Side-chain edits in a minibinder against a CxxC-x17-CxxC domain-containing protein

The target was a CxxC-x17-CxxC domain-containing protein from Oscillospiraceae.

Target sequence: MYEDKTLVCKDCGKEFVFTAGEQEFYASRGTREMFEATCAACGKVARVPFQPREDRPVYCSECFAKMKENG

Starting binder sequence: SAALDALLAADPHFLRLFVLYEMALQYVLAGAPPPPELRGMSYSELIRILEEFRRRIRRYIRENRDRDPELVRDLEETLMFTDMAIFFAKKAQ

The predicted pose of the binder on its target:
């Protein structure tokens, strides 16, 4: 079905492999979905491009920007 | 968006980085177990991949800012989540 592809980066000339598994992941995801989660810092709804899980805090863009300022 | 899909189809190296980025979001931000493609990869290696992706996102934003606002909005969103994944991967390291 999918096979590893050896490709060349046009920017730097290095070879890389685009594996069958990477190709399958991309093909299987269908339409890109946004998910809603509650921001762990401010409580507002955050929209994220990954499926939230209960065991990891999710942060909205505004709260993340503040976290970067203090880092 | 259709513009982002067209860009990914036109640039296989960027497409591969985008796939690894999506896997990294589930692993680093959502806390899911690493998929087989990331298994055995150090956080340092993942960070280097995400930093390369970030450089290419920034380049595409610069190249398209004046002519494709939908693409730029999608790329800016991708950039923010890439930054987030790098930030939290560095803390987990």

Every structure and every effect on binding described here was predicted by computation rather than measured.

The first round made p.Leu29Ile and p.Phe88Gln in the starting binder, the initial template. Leu29, in helix 2, had rested on target Phe50, and Phe88, in helix 4, on target Tyr59, Phe64 and Met67. The predicted outcome was a loss. Ile29 kept its partner, but Gln88 only grazed target Arg56, suggesting that a polar amide was a poor substitute for the ring on this hydrophobic patch.

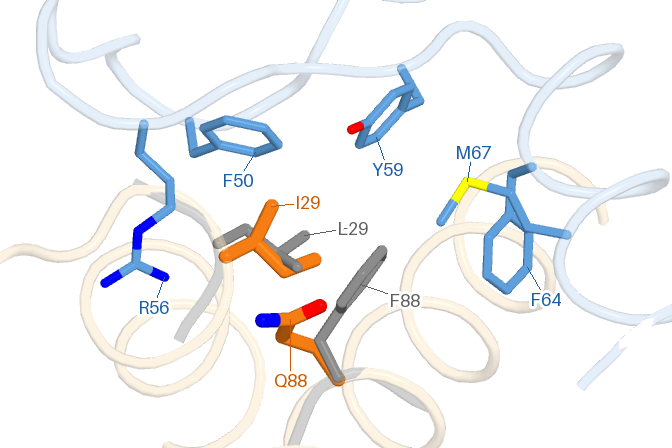
The p.Leu29Ile and p.Phe88Gln edits near target Phe50, Tyr59, Phe64 and Met67, with old side chains gray, new ones orange and target residues blue. Here and below, any dashes link polar atoms that lie close in one sampled model; the discussion ignores those that don't recur across predictions.

Round two paired p.Leu29Tyr, again beside target Phe50, with p.Phe87Ala, where the helix 4 ring had covered target Phe64 and Met67. Predicted binding declined. Tyr29 still met Phe50, whereas Ala87 made no lasting contact, its methyl group probably too short.

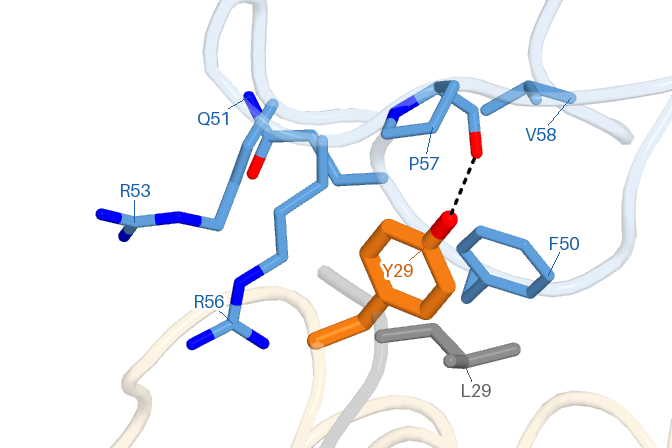
The p.Leu29Tyr edit near target Phe50, Arg53 and Arg56, with the old binder laid onto the new pose.

Round three made p.Gly31Trp at a loop glycine that had brushed target Arg53 and Arg56. The edited binder was expected to bind worse. Trp31 lay against Arg56, but binder Ala30 lost its packing and backbone hydrogen bond with Arg53. The indole may have displaced its neighbour.

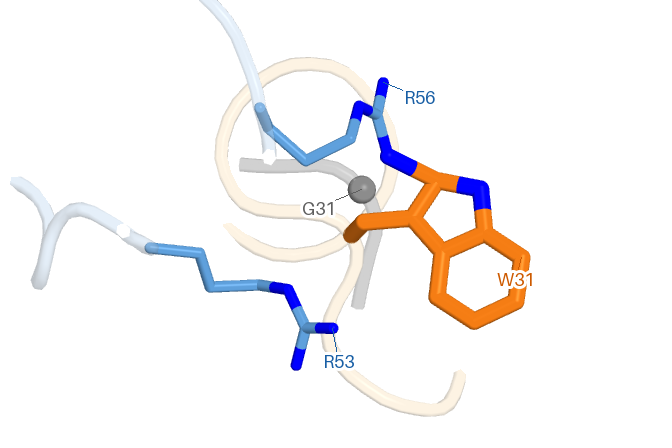
The p.Gly31Trp edit beside target Arg53 and Arg56.

Round four combined p.Leu4Glu, p.Ala30Ile and p.Phe81Trp. Leu4, in helix 1, had skimmed target Arg32; Ala30, in helix 2, had touched target Phe50 and Arg53; Phe81, in helix 4, had covered target Val48, Pro49 and Phe50. The set was predicted to reduce affinity. Glu4 formed a salt bridge with Arg32, and both enlarged residues kept their packing partners, but position 30's backbone hydrogen bond moved from Arg53 to Arg56. Binder Phe88 also left target Phe64, so the added bulk perhaps shifted the fit.

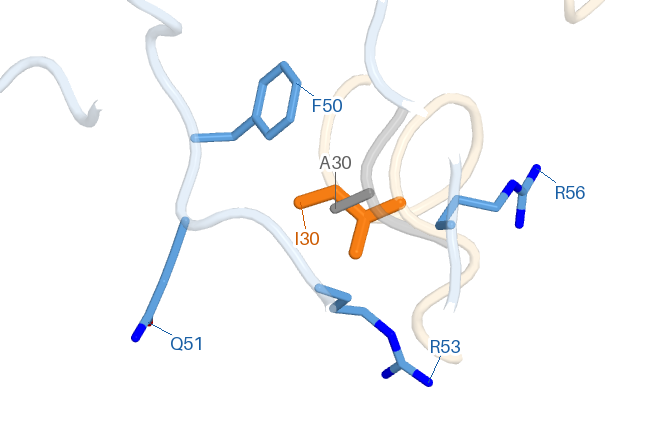
The p.Ala30Ile edit near target Phe50, Arg53 and Arg56.

Round five joined p.Leu15Phe, where the helix 2 leucine had touched target Phe18 and Tyr26, with p.Ala30Pro, beside target Phe50 and Arg53. Against the template, the computed result was a large loss. Both residues kept their partners, although binder Val19 slipped off target Phe25 and binder Leu25 off Phe50. Proline, which lacks a backbone NH, may have distorted the helix, but the larger ring could also have contributed.

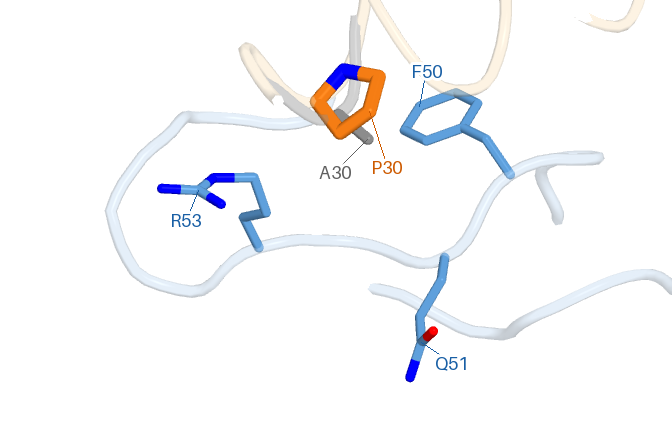
The p.Ala30Pro edit near target Phe50, Gln51 and Arg53.

Round six made p.Ala30Gln alone, at that same contact with target Phe50 and Arg53. It brought a decline in predicted binding. Gln30 added packing on target Pro52 and a hydrogen bond to the Arg53 backbone, while binder Gln26 left Phe50 and binder Val28 lost its backbone bond to target Arg56. The local gains apparently came at the neighbours' expense.

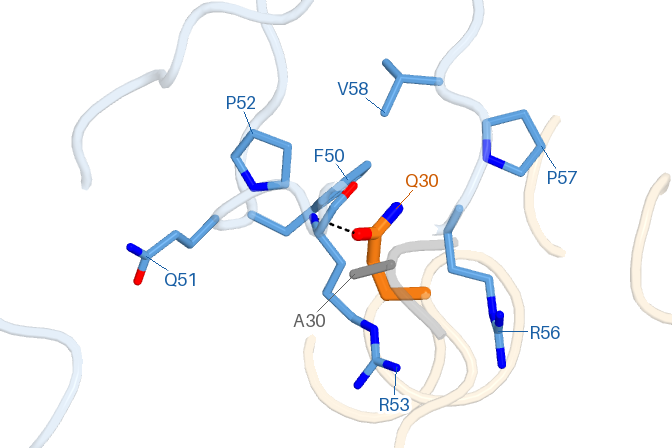
The p.Ala30Gln edit among target Phe50, Pro52, Arg53 and Arg56.

Round seven made p.Leu8Gln and p.Phe81Ile. Leu8, in helix 1, had leaned on target Tyr26, and Phe81 on target Val48, Pro49 and Phe50. In the model, this binder bound less well. Gln8 hydrogen-bonded to Tyr26, but Ile81 reached only Pro49, plausibly too compact to span the surface the ring had covered.

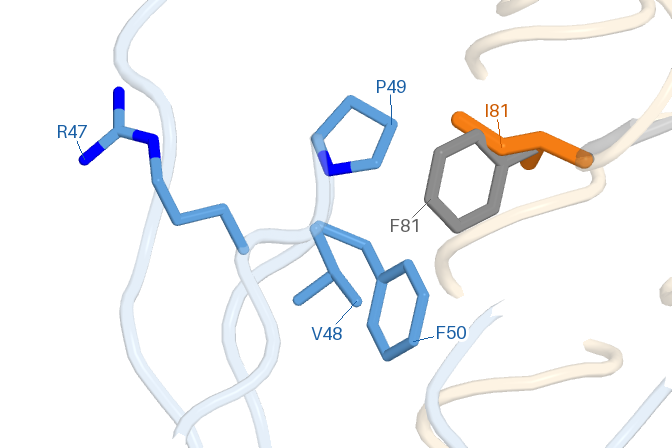
The p.Phe81Ile edit beside target Val48, Pro49 and Phe50.

Round eight made p.Ala30Trp, replacing the methyl group that met target Phe50 and Arg53. The edit was computed to be affinity-reducing. Trp30 lay on target Val48 and Phe50, abandoning Arg53, and binder Val28 again lost its bond to target Arg56. Like the glutamine, it suggested that this position had little spare room.

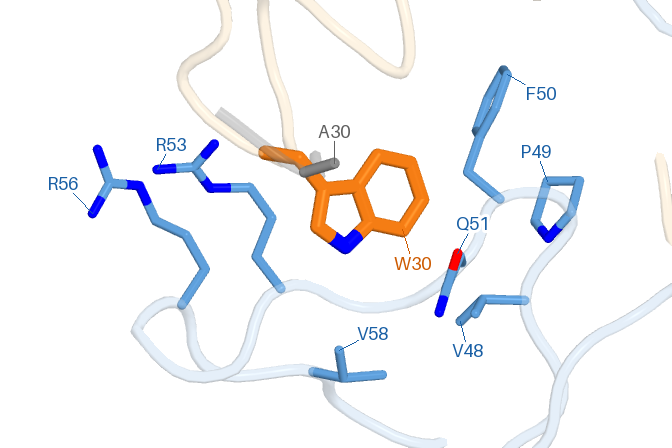
The p.Ala30Trp edit near target Val48, Phe50, Arg53 and Arg56.

Round nine made p.Phe81Met, p.Met84Gln and p.Phe88Leu along helix 4. The old residues had respectively covered target Val48 through Phe50, target Phe64, and target Tyr59, Phe64 and Met67. The predicted balance was a loss. Gln84 kept Phe64 and added packing and a hydrogen bond at Tyr59, but Met81 held only Phe50 and Leu88 had no stable partner. Removing both rings probably cost more than the amide returned.

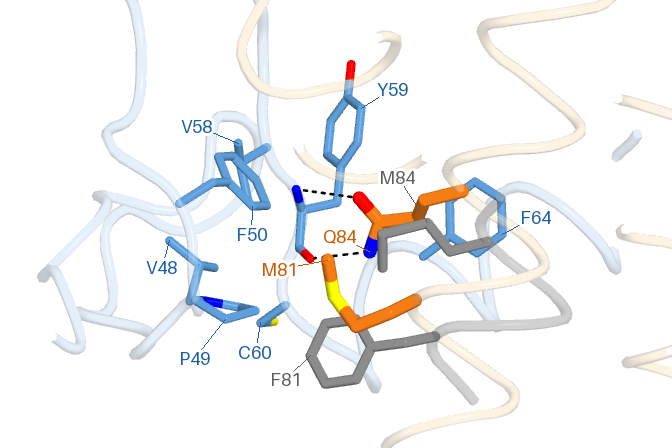
The p.Phe81Met and p.Met84Gln edits near target Val48, Phe50, Tyr59 and Phe64.

Round ten combined p.Arg59Pro, at a helix 3 salt bridge to target Asp11, with p.Phe88Leu, over target Tyr59, Phe64 and Met67. Modelled binding fell. Neither new residue engaged the target steadily, and binder Phe87 lost Met67. The missing charge pair, the missing ring and a proline within a helix were all possible causes.

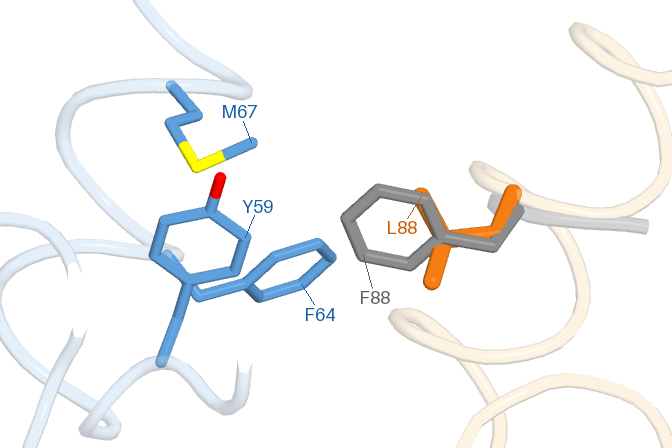
The p.Phe88Leu edit near target Tyr59, Phe64 and Met67.

Round eleven made p.Ala2Pro, p.Glu22Arg and p.Ala92Arg. Neither alanine, in helices 1 and 4, had a steady partner; Glu22, in helix 2, had touched target Phe25 and formed a salt bridge with target Arg29. The binder was expected to bind better, and it became the template. Arg22 kept Phe25 and hydrogen-bonded to the backbone of target Gly30 and Pro49. Arg92 lay against target Arg56 despite their like charges, and Pro2 stayed clear. Arginine's reach to backbone carbonyls may have helped, though no edit was tested separately.

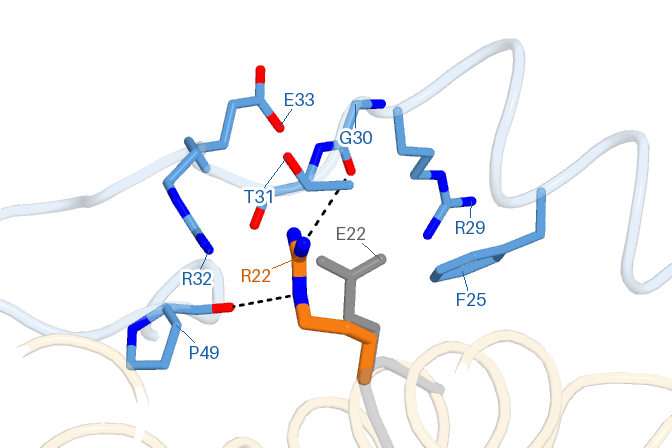
The p.Glu22Arg edit among target Phe25, Arg29, Gly30 and Pro49.

Round twelve made p.Arg22Gln and p.Ala30Leu. Arg22 had engaged target Phe25, Gly30 and Pro49, and Ala30 target Phe50 and Arg53. The pair was predicted to lower affinity. Gln22 lost only the Pro49 bond. Leu30 kept its partners, but binder Val28 lost its bond to target Arg56, consistent with crowding at position 30.

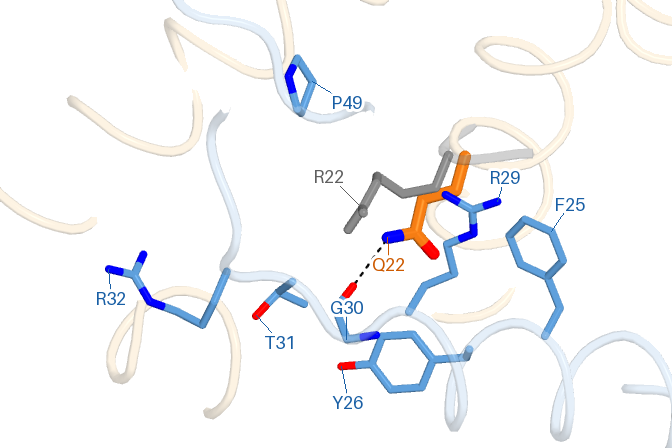
The p.Arg22Gln edit near target Phe25, Gly30 and Pro49.

Round thirteen made p.Pro35Arg at a loop residue with no consistent target contact. The predicted outcome was a gain, and the edit was carried forward. Arg35 lay against target Phe25, while binder Arg22 added contacts with target Thr31, Glu33 and Pro49. Arginine's long chain and flat cationic tip suit an aromatic ring, and removing proline may also have freed the loop.

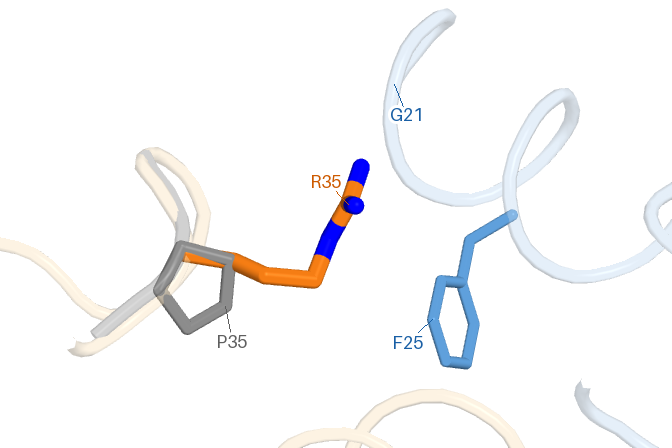
The p.Pro35Arg edit near target Gly21 and Phe25.

Round fourteen made p.Val28Leu, p.Leu29Gln and p.Ala30Thr in helix 2. Val28's backbone had bonded to target Arg56, Leu29 had touched target Phe50, and Ala30 both Phe50 and target Arg53. Computed binding declined sharply. Leu28 lost the bond, Gln29 kept Phe50, and Thr30 engaged only Arg53. The more polar surface probably suited Phe50 poorly.

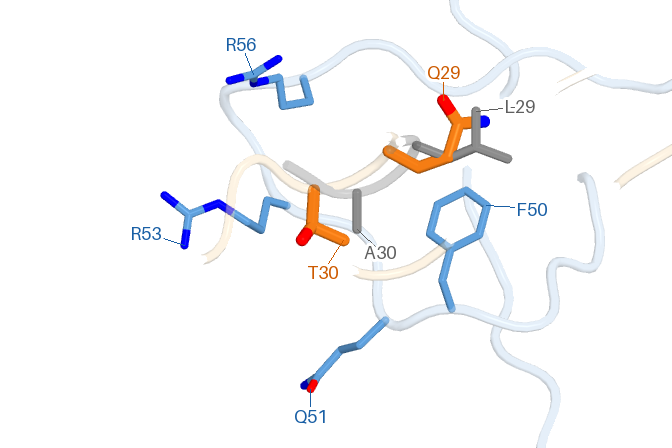
The p.Ala30Thr and p.Leu29Gln edits near target Phe50, Arg53 and Arg56.

Round fifteen made p.Asp11Tyr, p.Met23Glu and p.Arg35Tyr. Loop residue Asp11 had touched target Lys10, while Met23, in helix 2, and Arg35 had both rested on target Phe25. The binder was expected to bind far worse. Glu23 formed a salt bridge with target Arg29, but Tyr35 merely grazed that arginine and Tyr11 had no firm contact. Binder His13 and Arg16 also left target Phe16. Uncovering these aromatic rings likely outweighed the new charge pair.

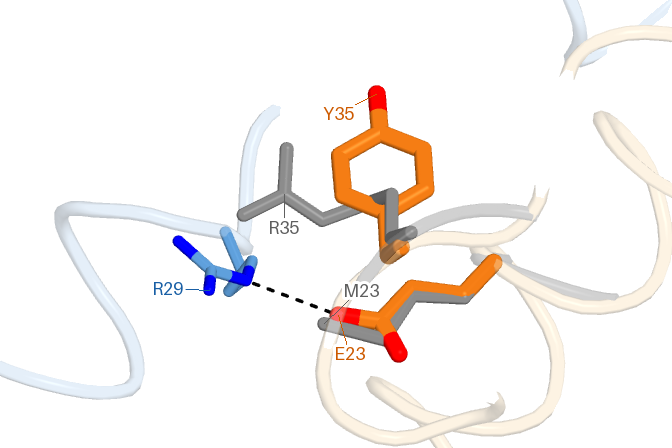
The p.Met23Glu and p.Arg35Tyr edits near target Arg29, with the old binder laid onto the new pose.

Round sixteen made p.Leu8His and p.Arg22His. Leu8 had rested on target Tyr26; Arg22 had touched target Phe25, Thr31 and Pro49 and bonded to the backbone of target Gly30, Thr31, Glu33 and Pro49. The pair was predicted to enhance affinity and entered the template. His8 scarcely reached Tyr26, and His22 kept only Phe25 and Thr31, including the Thr31 hydrogen bond. These sparser contacts did not explain the gain.

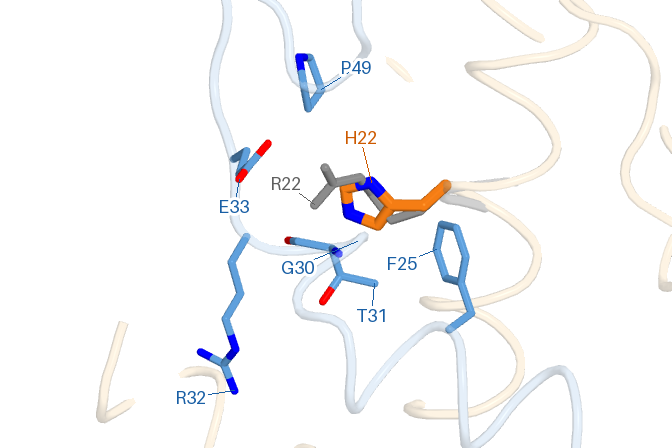
The p.Arg22His edit near target Phe25, Gly30, Thr31 and Pro49.

Round seventeen made p.Glu37Asn and p.Glu77Ile. Glu37, in the loop, had touched target Gly21 and Glu22, and Glu77, in helix 4, had brushed target Met34. The predicted outcome was a wash, so the template stood. Asn37 hydrogen-bonded to target Glu22 and Ile77 made no steady contact. Both positions may have been peripheral, or their effects may have cancelled.

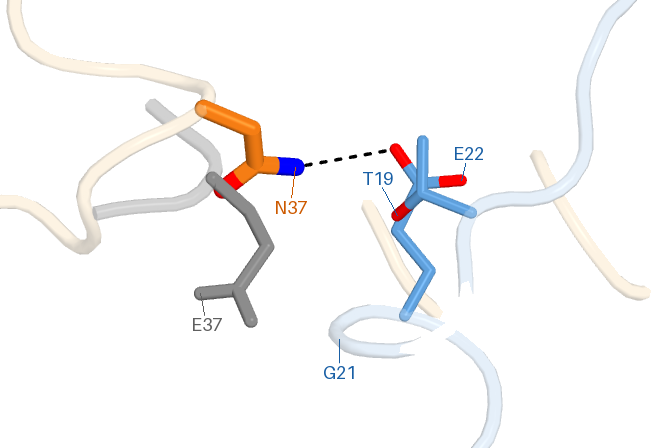
The p.Glu37Asn edit near target Thr19, Gly21 and Glu22.

The best design came from round sixteen and carried p.Ala2Pro, p.Leu8His, p.Glu22His, p.Pro35Arg and p.Ala92Arg relative to the start. It was predicted to bind far better than the starting binder, with a confidently modelled interface.

Final binder sequence: SPALDALHAADPHFLRLFVLYHMALQYVLAGAPPRPELRGMSYSELIRILEEFRRRIRRYIRENRDRDPELVRDLEETLMFTDMAIFFAKKRQ

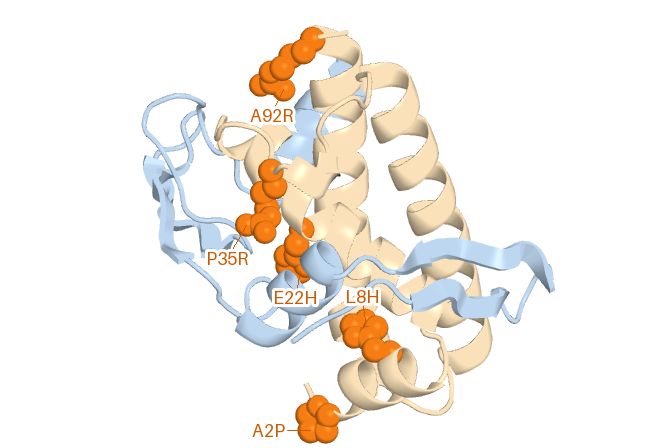
The whole final complex, with the target pale blue, the binder pale orange and side chains that differ from the start as orange spheres.

Overall, the predictions favored a binder that covered the target's aromatic residues. On helix 4, that meant phenylalanines at 81, 87 and 88, with Met84 between them, facing target Val48, Pro49, Tyr59, Phe64 and Met67. On helix 2, it meant Leu15 against target Phe18 and Tyr26, Val19 and Met23 against target Phe25, and Leu25, Leu29 and a small Ala30 against target Phe50. Arginine at 35, also on Phe25, was the only gain traced to a single edit. Position 22 was served by histidine or arginine, each tested alongside other edits, touching Phe25 and bonding to the target backbone.

The best design also retained the backbone bond from binder Val28 to target Arg56, and salt bridges from binder Asp5 to target Arg32, binder Arg16 to target Glu22, binder Arg56 and Arg59 to target Asp11, and binder Asp83 to target Lys68. The predictions disfavored bulk at binder positions 30 and 31 and, in combined edits, proline at helical positions 30 and 59, the removal of helix 4 rings, and polar contacts gained at the cost of aromatic packing.